# Single changes to a minibinder against a helix-turn-helix protein

The target is a helix-turn-helix protein from Streptosporangiales.

Target sequence: MKSITLDDLGSLPPFIDLMTAAGILGIGRTKAYDLARKGRFPCHVVIIGASYKVSLKELLKLMSPPEGA

Starting binder: MSDEELAERIEAWLTFAKIILENGGKRAKRLLRIIKFALRVAKRRLRRLKREPKSKRTRRFIRYFKNAIRRLRRARRDLKRFIAS

Predicted starting complex, target first:
Amino acid sequence: MKSITLDDLGSLPPFIDLMTAAGILGIGRTKAYDLARKGRFPCHVVIIGASYKVSLKELLKLMSPPEGA
Amino acid sequence: MSDEELAERIEAWLTFAKIILENGGKRAKRLLRIIKFALRVAKRRLRRLKREPKSKRTRRFIRYFKNAIRRLRRARRDLKRFIAS
Repeated sequence: MKSITLDDLGSLPPFIDLMTAAGILGIGRTKAYDLARKGRFPCHVVIIGASYKVSLKELLKLMSPPEGA
Repeated sequence: MSDEELAERIEAWLTFAKIILENGGKRAKRLLRIIKFALRVAKRRLRRLKREPKSKRTRRFIRYFKNAIRRLRRARRDLKRFIAS
């Protein structure tokens, strides 16, 4: 499984595979698939072709503090 | 950020916290920082909503943010304990 750091986020496409998203979030492979199947992954997960994909925009929002009130 | 967008982001953060608390994770300290900020923002939003004329929408969000603040406080406590363990 490939691991991607937070520094690499600027170079990623708009949708990334589940394992790349899981690596960024620090979630293990088996748990990531389990969460995705159950609809409990912390970002929306879509199926494109035979793959689970995650929106990079949503992932970045998850890892960022909220803007001001 | 709209009430709806803030609510969506809070729910995602609480889901992530649950995952870390159940399974471990390298991002606990980062998420704790985010939850602390979210708590401040949610409290400020609740205060603003309480000053508005009451509508069905405003009352719904007041209820939501009261509950969200309780859940965020619990997540903060649990993440602190997890990090310290």

All structures and outcomes here are computed predictions, not experimental measurements.

Variant 1. Asn23Trp puts a large ring in helix 1 of the starting binder, which has no reliable modelled pose and so no assignable contacts. With it installed, the design is predicted to be an inferior binder. It still finds no definite placement, so contacts cannot explain the drop. The starting design remains the baseline.

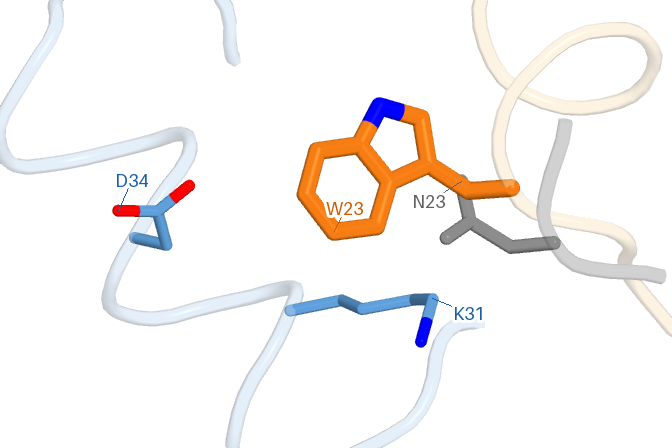
Asn23Trp near target Lys31 and Asp34, with the old side chain gray, the new one orange and target residues blue. These views use one predicted model apiece and draw its polar contacts as dashes; a bond that most other predictions lack is treated as absent in the text.

Variant 2. Ala12Gly removes a methyl group from helix 1, again with no earlier contacts to consult. Predicted binding is far better than that of the baseline. The binder now settles into a defined pose, with Gly12 just grazing target Pro42 and Leu62. The methyl may have prevented a close approach. This becomes the baseline.

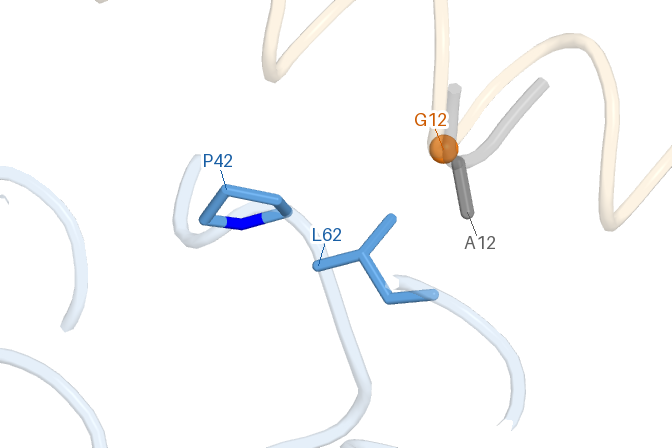
Ala12Gly beside target Pro42 and Leu62.

Variant 3. Arg27Ile changes a binder loop residue that hydrogen-bonds to the backbone of target Ile24 and rests against target Leu25 and Met63. Under this change, modelled binding is far worse. The pose becomes uncertain, probably because a branched, nonpolar side chain cannot supply that hydrogen bond.

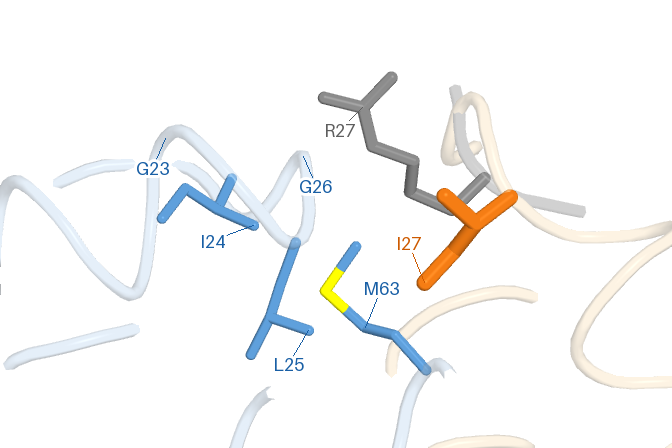
Arg27Ile with target Ile24, Leu25 and Met63.

Variant 4. Arg9Gln shortens a helix 1 residue that lies along target Lys61 and hydrogen-bonds to the target backbone at Lys61 and Ser64. The change is predicted to strongly disfavor binding. No dependable pose remains. Glutamine can donate hydrogen bonds, but it likely cannot bridge both sites as arginine's broad guanidinium group does.

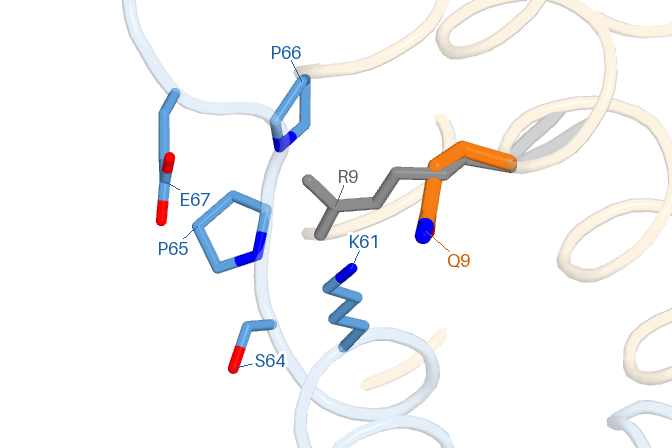
Arg9Gln, laid onto the earlier design's pose, near target Lys61 and Ser64.

Variant 5. Phe16Arg replaces a helix 1 ring nestled among target Leu25, Pro42, Leu62 and Met63. After the change, expected affinity is far lower. The binder loses its defined placement, plausibly because burying a charge among nonpolar side chains costs it its surrounding water and offers little in return.

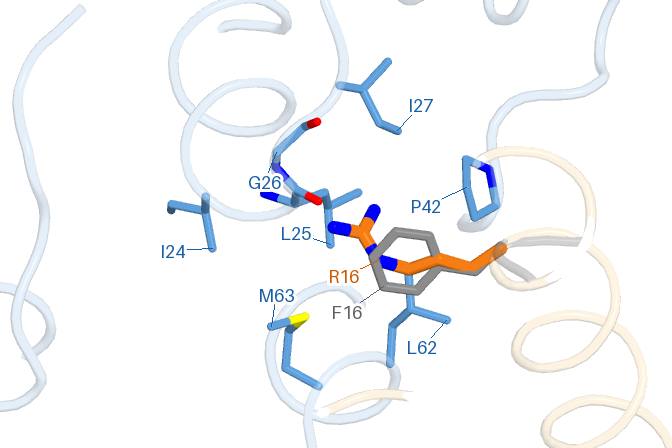
Phe16Arg, laid onto the earlier design's pose, among target Leu25, Pro42, Leu62 and Met63.

Variant 6. Arg30Trp alters a helix 2 residue that leans on target Met63 and hydrogen-bonds to its backbone. The computed verdict on binding is strongly unfavorable. No clear pose survives, suggesting that the rigid indole cannot reproduce the reach and bonding of a flexible arginine.

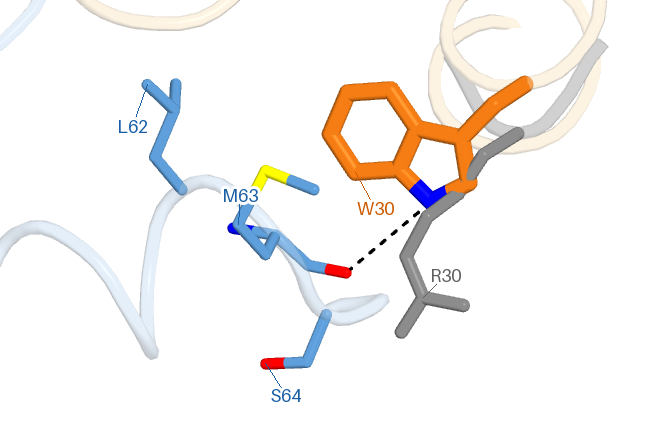
Arg30Trp beside target Leu62, Met63 and Ser64.

Variant 7. Phe37Arg exchanges a helix 2 ring that lies against target Pro65 and Pro66. With arginine installed, the design is predicted to be a superior binder. Arg37 touches the same prolines, so the contacts do not explain the gain; perhaps a bulky ring fits awkwardly here. The baseline now carries Ala12Gly/Phe37Arg.

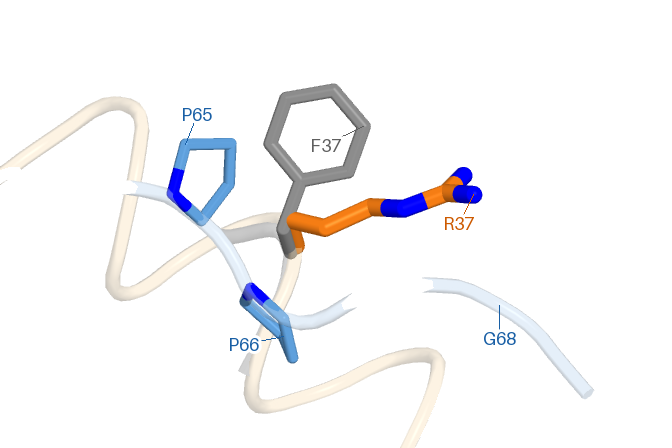
Phe37Arg against target Pro65 and Pro66.

Variant 8. Ala38Ser adds a hydroxyl to a helix 2 residue that only brushes target Pro66. Modelled binding is worse than that of the baseline. Serine makes the same faint contact, so the cause may lie elsewhere, possibly in its weaker tendency to form a helix.

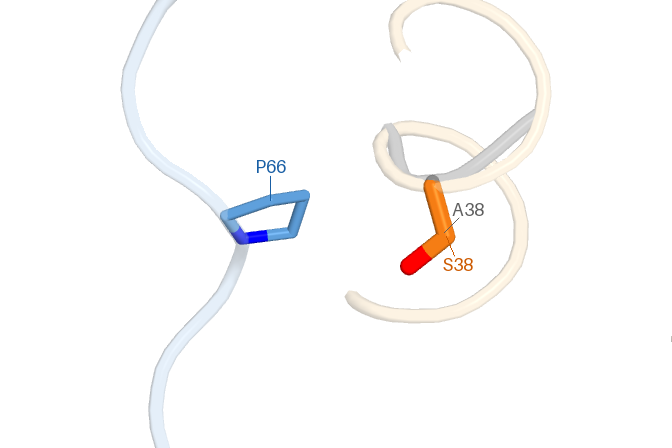
Ala38Ser near target Pro66.

Variant 9. Arg27Gln returns to the binder loop residue that bonds to the backbone of target Ile24 and contacts target Leu25 and Met63. Under this change, predicted binding is essentially unaffected. Glutamine keeps those interactions, and binder Glu5 gains a salt bridge to target Lys61. Set beside the isoleucine result, this suggests that hydrogen bonding matters more here than charge. The baseline keeps Arg27.

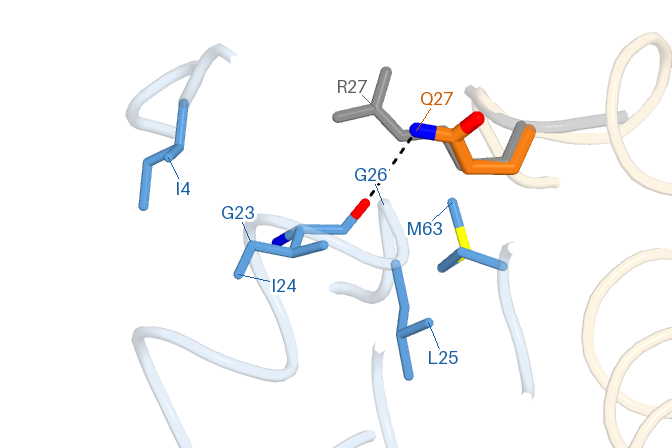
Arg27Gln with target Ile24, Leu25 and Met63.

Variant 10. Arg37Val shrinks the helix 2 side chain resting on target Pro65 and Pro66. The change has a roughly neutral influence on computed binding. Valine touches both prolines, and the bridge from binder Glu5 to target Lys61 appears again. The earlier gain here therefore probably reflects losing phenylalanine more than adding charge. Arg37 stays.

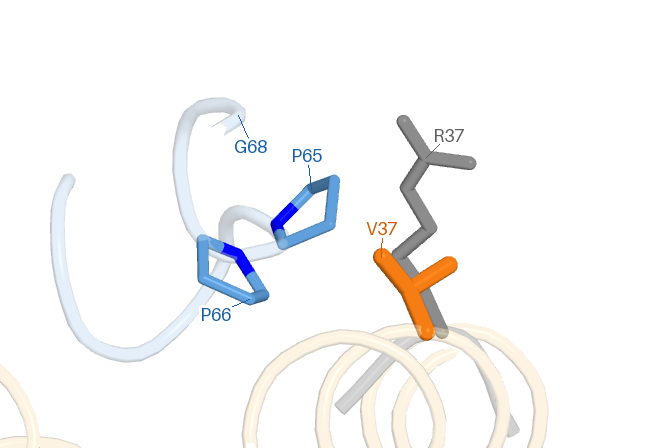
Arg37Val against target Pro65 and Pro66.

Variant 11. Ile19Phe enlarges a helix 1 residue in contact with target Ile27, Leu35 and Pro42. After the change, predicted affinity is lower. The ring trades target Pro42 for Lys31, while binder Thr15 loses target Pro42 and binder Arg30 loses target Leu6. The added bulk seems to disturb other packing without enough compensation.

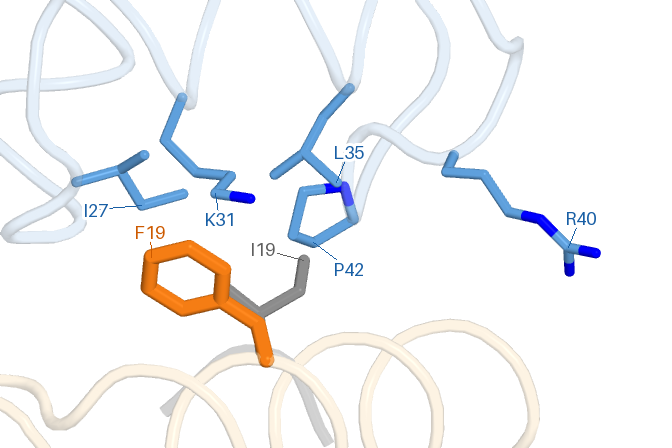
Ile19Phe among target Ile27, Lys31, Leu35 and Pro42.

Variant 12. Ile34Ser puts a small polar residue where helix 2 presses against target Met63, Ser64 and Pro65. The predicted effect on binding is strongly unfavorable. The binder no longer docks convincingly, likely because serine lacks the nonpolar surface needed to cover this stretch.

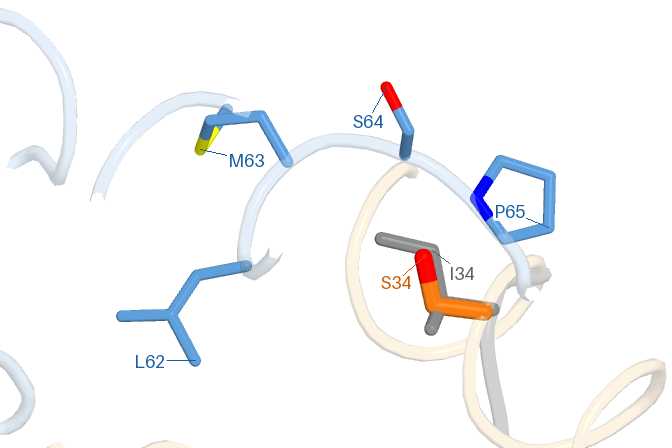
Ile34Ser beside target Met63, Ser64 and Pro65.

Variant 13. Trp13Tyr swaps a helix 1 ring that contacts target Leu62 and Pro66 and hydrogen-bonds to that leucine's backbone. With tyrosine installed, the design is expected to be about an equivalent binder. Tyr13 keeps the packing and bonds to the backbone of target Ser64 instead, while binder Leu6 reaches target Pro66. Another large aromatic donor apparently suffices. The baseline retains Trp13.

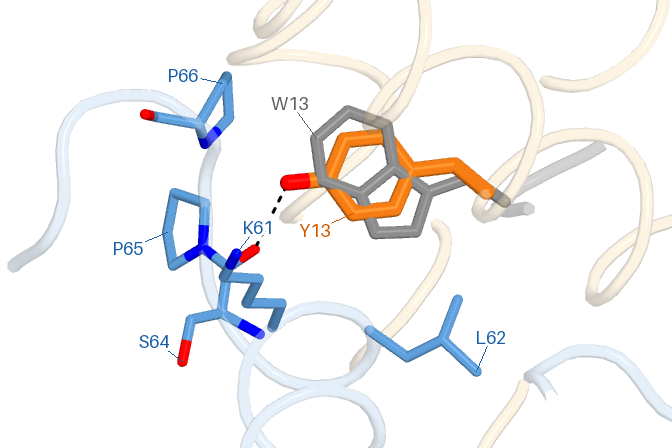
Trp13Tyr with target Leu62, Ser64 and Pro66.

Variant 14. Arg9Val removes the helix 1 arginine that bonds to the target backbone at Lys61 and Ser64. Predicted binding is far worse than that of the baseline. The pose is no longer well defined, presumably because valine's short side chain offers neither reach nor hydrogen bond donors.

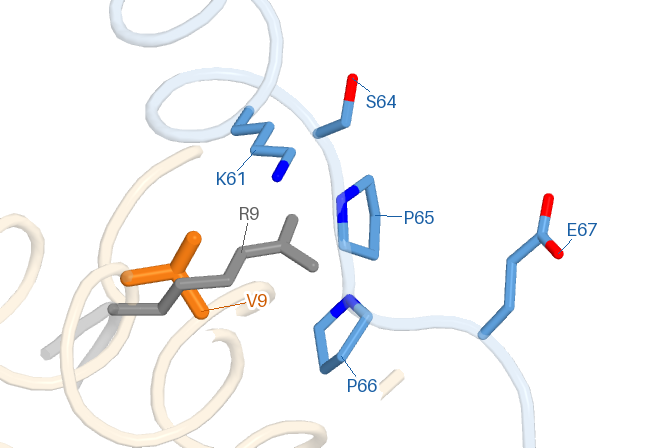
Arg9Val near target Lys61 and Ser64.

Variant 15. Ile19Tyr revisits the helix 1 position that touches target Ile27, Leu35 and Pro42. Under this change, modelled binding is better. Tyr19 lies against target Ile27, Lys31 and Leu35, as phenylalanine does, but also hydrogen-bonds to the backbone of target Gly28. Elsewhere, binder Glu5 pairs with target Lys61, binder Phe16 trades target Met63 for Ile27, and binder Asn23 loses target Lys31. Only a hydroxyl separates this variant from Ile19Phe, so its bond is the likely source of the gain. Tyr19 joins the baseline.

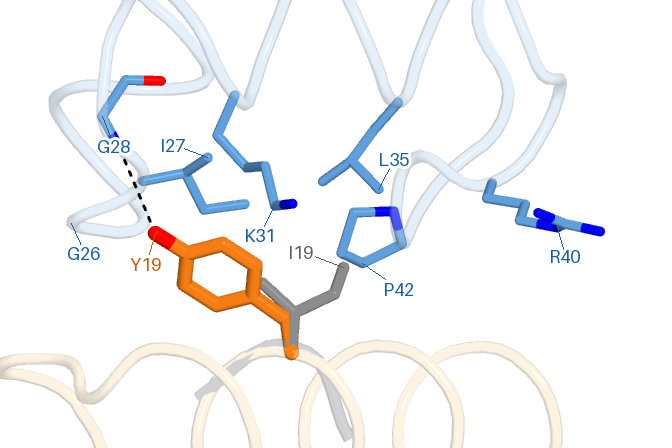
Ile19Tyr among target Ile27, Gly28, Lys31 and Leu35.

Variant 16. Arg9Lys preserves the charge of a helix 1 residue that now forms a salt bridge with target Glu67, besides its bonds to target Lys61 and Ser64. The change is predicted to strongly disfavor binding. No reliable pose emerges. Charge alone seems insufficient: lysine's single amino group probably cannot span the partners of a guanidinium.

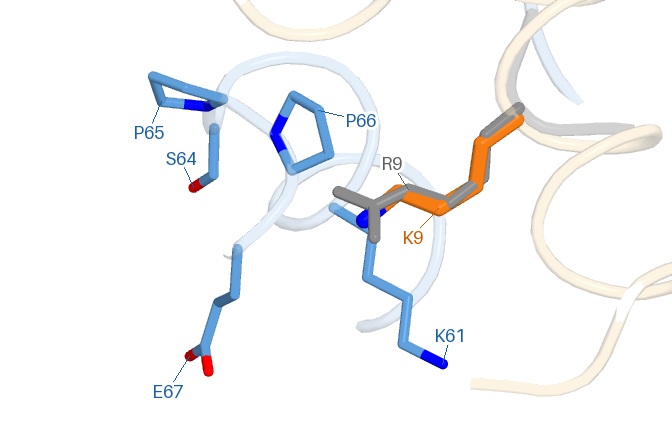
Arg9Lys near target Lys61, Ser64 and Glu67.

Variant 17. Arg45Ser trims a helix 2 residue with no persistent target contact. After the change, expected affinity is about the same. Serine makes no lasting contact either, consistent with a position outside the interface. The baseline keeps Arg45.

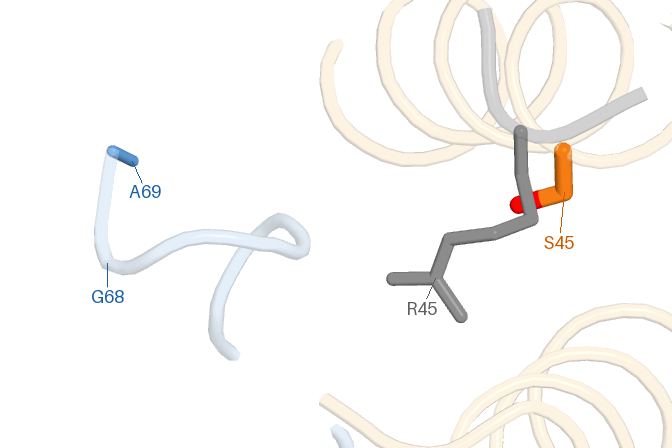
Arg45Ser with target Gly68 and Ala69.

Variant 18. Trp13His puts a smaller ring in helix 1, where tryptophan covers target Leu62 and Pro66 and bonds to the leucine's backbone. The computed verdict on binding is unfavorable. His13 bonds to the target backbone at Leu62 and Ser64 and still touches the leucine. However, it and binder Val41 lose target Pro66, even as binder Leu6 and Arg9 reach that proline and Arg9 bonds to the backbone of target Pro65. Extra hydrogen bonds apparently do not repay the lost ring surface.

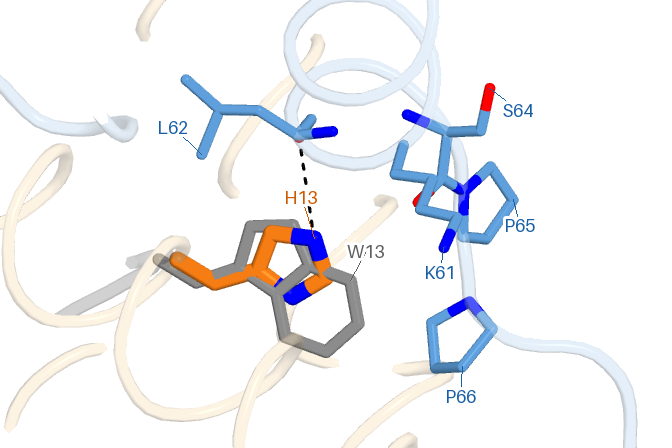
Trp13His with target Leu62, Ser64 and Pro66.

Variant 19. Trp13Val takes away the same helix 1 ring that covers target Leu62 and Pro66. With valine installed, the design is predicted to be a far inferior binder. Val13 scarcely reaches target Leu62 and makes no hydrogen bond to it. Binder Phe16 shifts from target Leu62 to Met63, and binder Arg9 picks up target Pro66. Leaving that leucine largely uncovered likely explains much of the loss.

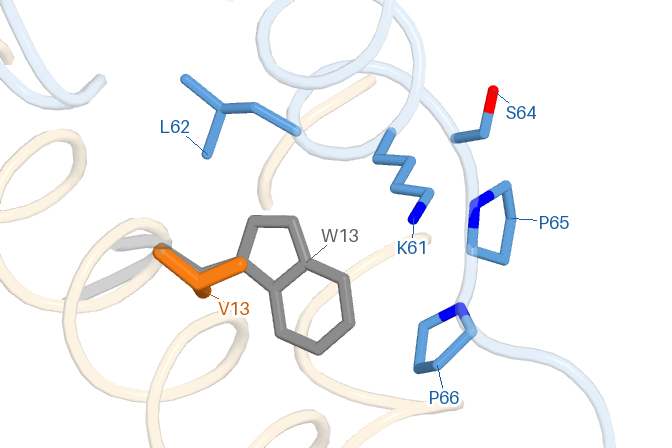
Trp13Val with target Leu62 and Pro66.

The best design overall is variant 15, carrying Ala12Gly/Ile19Tyr/Phe37Arg. It has a confidently modelled interface and is predicted to bind far better than the starting binder.

Final binder: MSDEELAERIEGWLTFAKYILENGGKRAKRLLRIIKRALRVAKRRLRRLKREPKSKRTRRFIRYFKNAIRRLRRARRDLKRFIAS

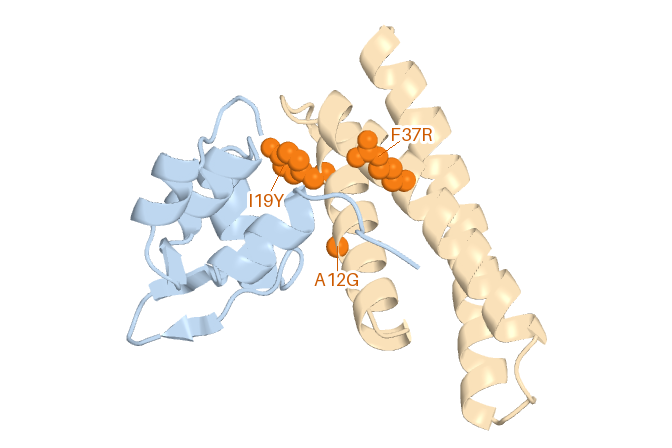
The final complex, with the target pale blue, the binder pale orange and the side chains of Ala12Gly/Ile19Tyr/Phe37Arg as orange spheres.

For this target, the predictions favor a binder that covers nonpolar side chains while hydrogen-bonding to exposed backbone. On helix 1, that means arginine at position 9, glycine at 12, tryptophan or tyrosine at 13, phenylalanine at 16 against target Leu25, Pro42 and Leu62, and tyrosine at 19 to reach target Gly28. Binder loop position 27 suits a long donor, either arginine or glutamine. On helix 2, Arg30 and Ile34 hold the target stretch from Met63 to Pro65, while binder position 37 accepts arginine or valine and 45 tolerates serine.

The predictions weigh most heavily against replacing binder Arg9, even with lysine, and against alanine at 12, valine at 13, arginine at 16, isoleucine at 27, tryptophan at 30 and serine at 34. They also disfavor histidine at 13, phenylalanine at 19 or 37, and serine at 38.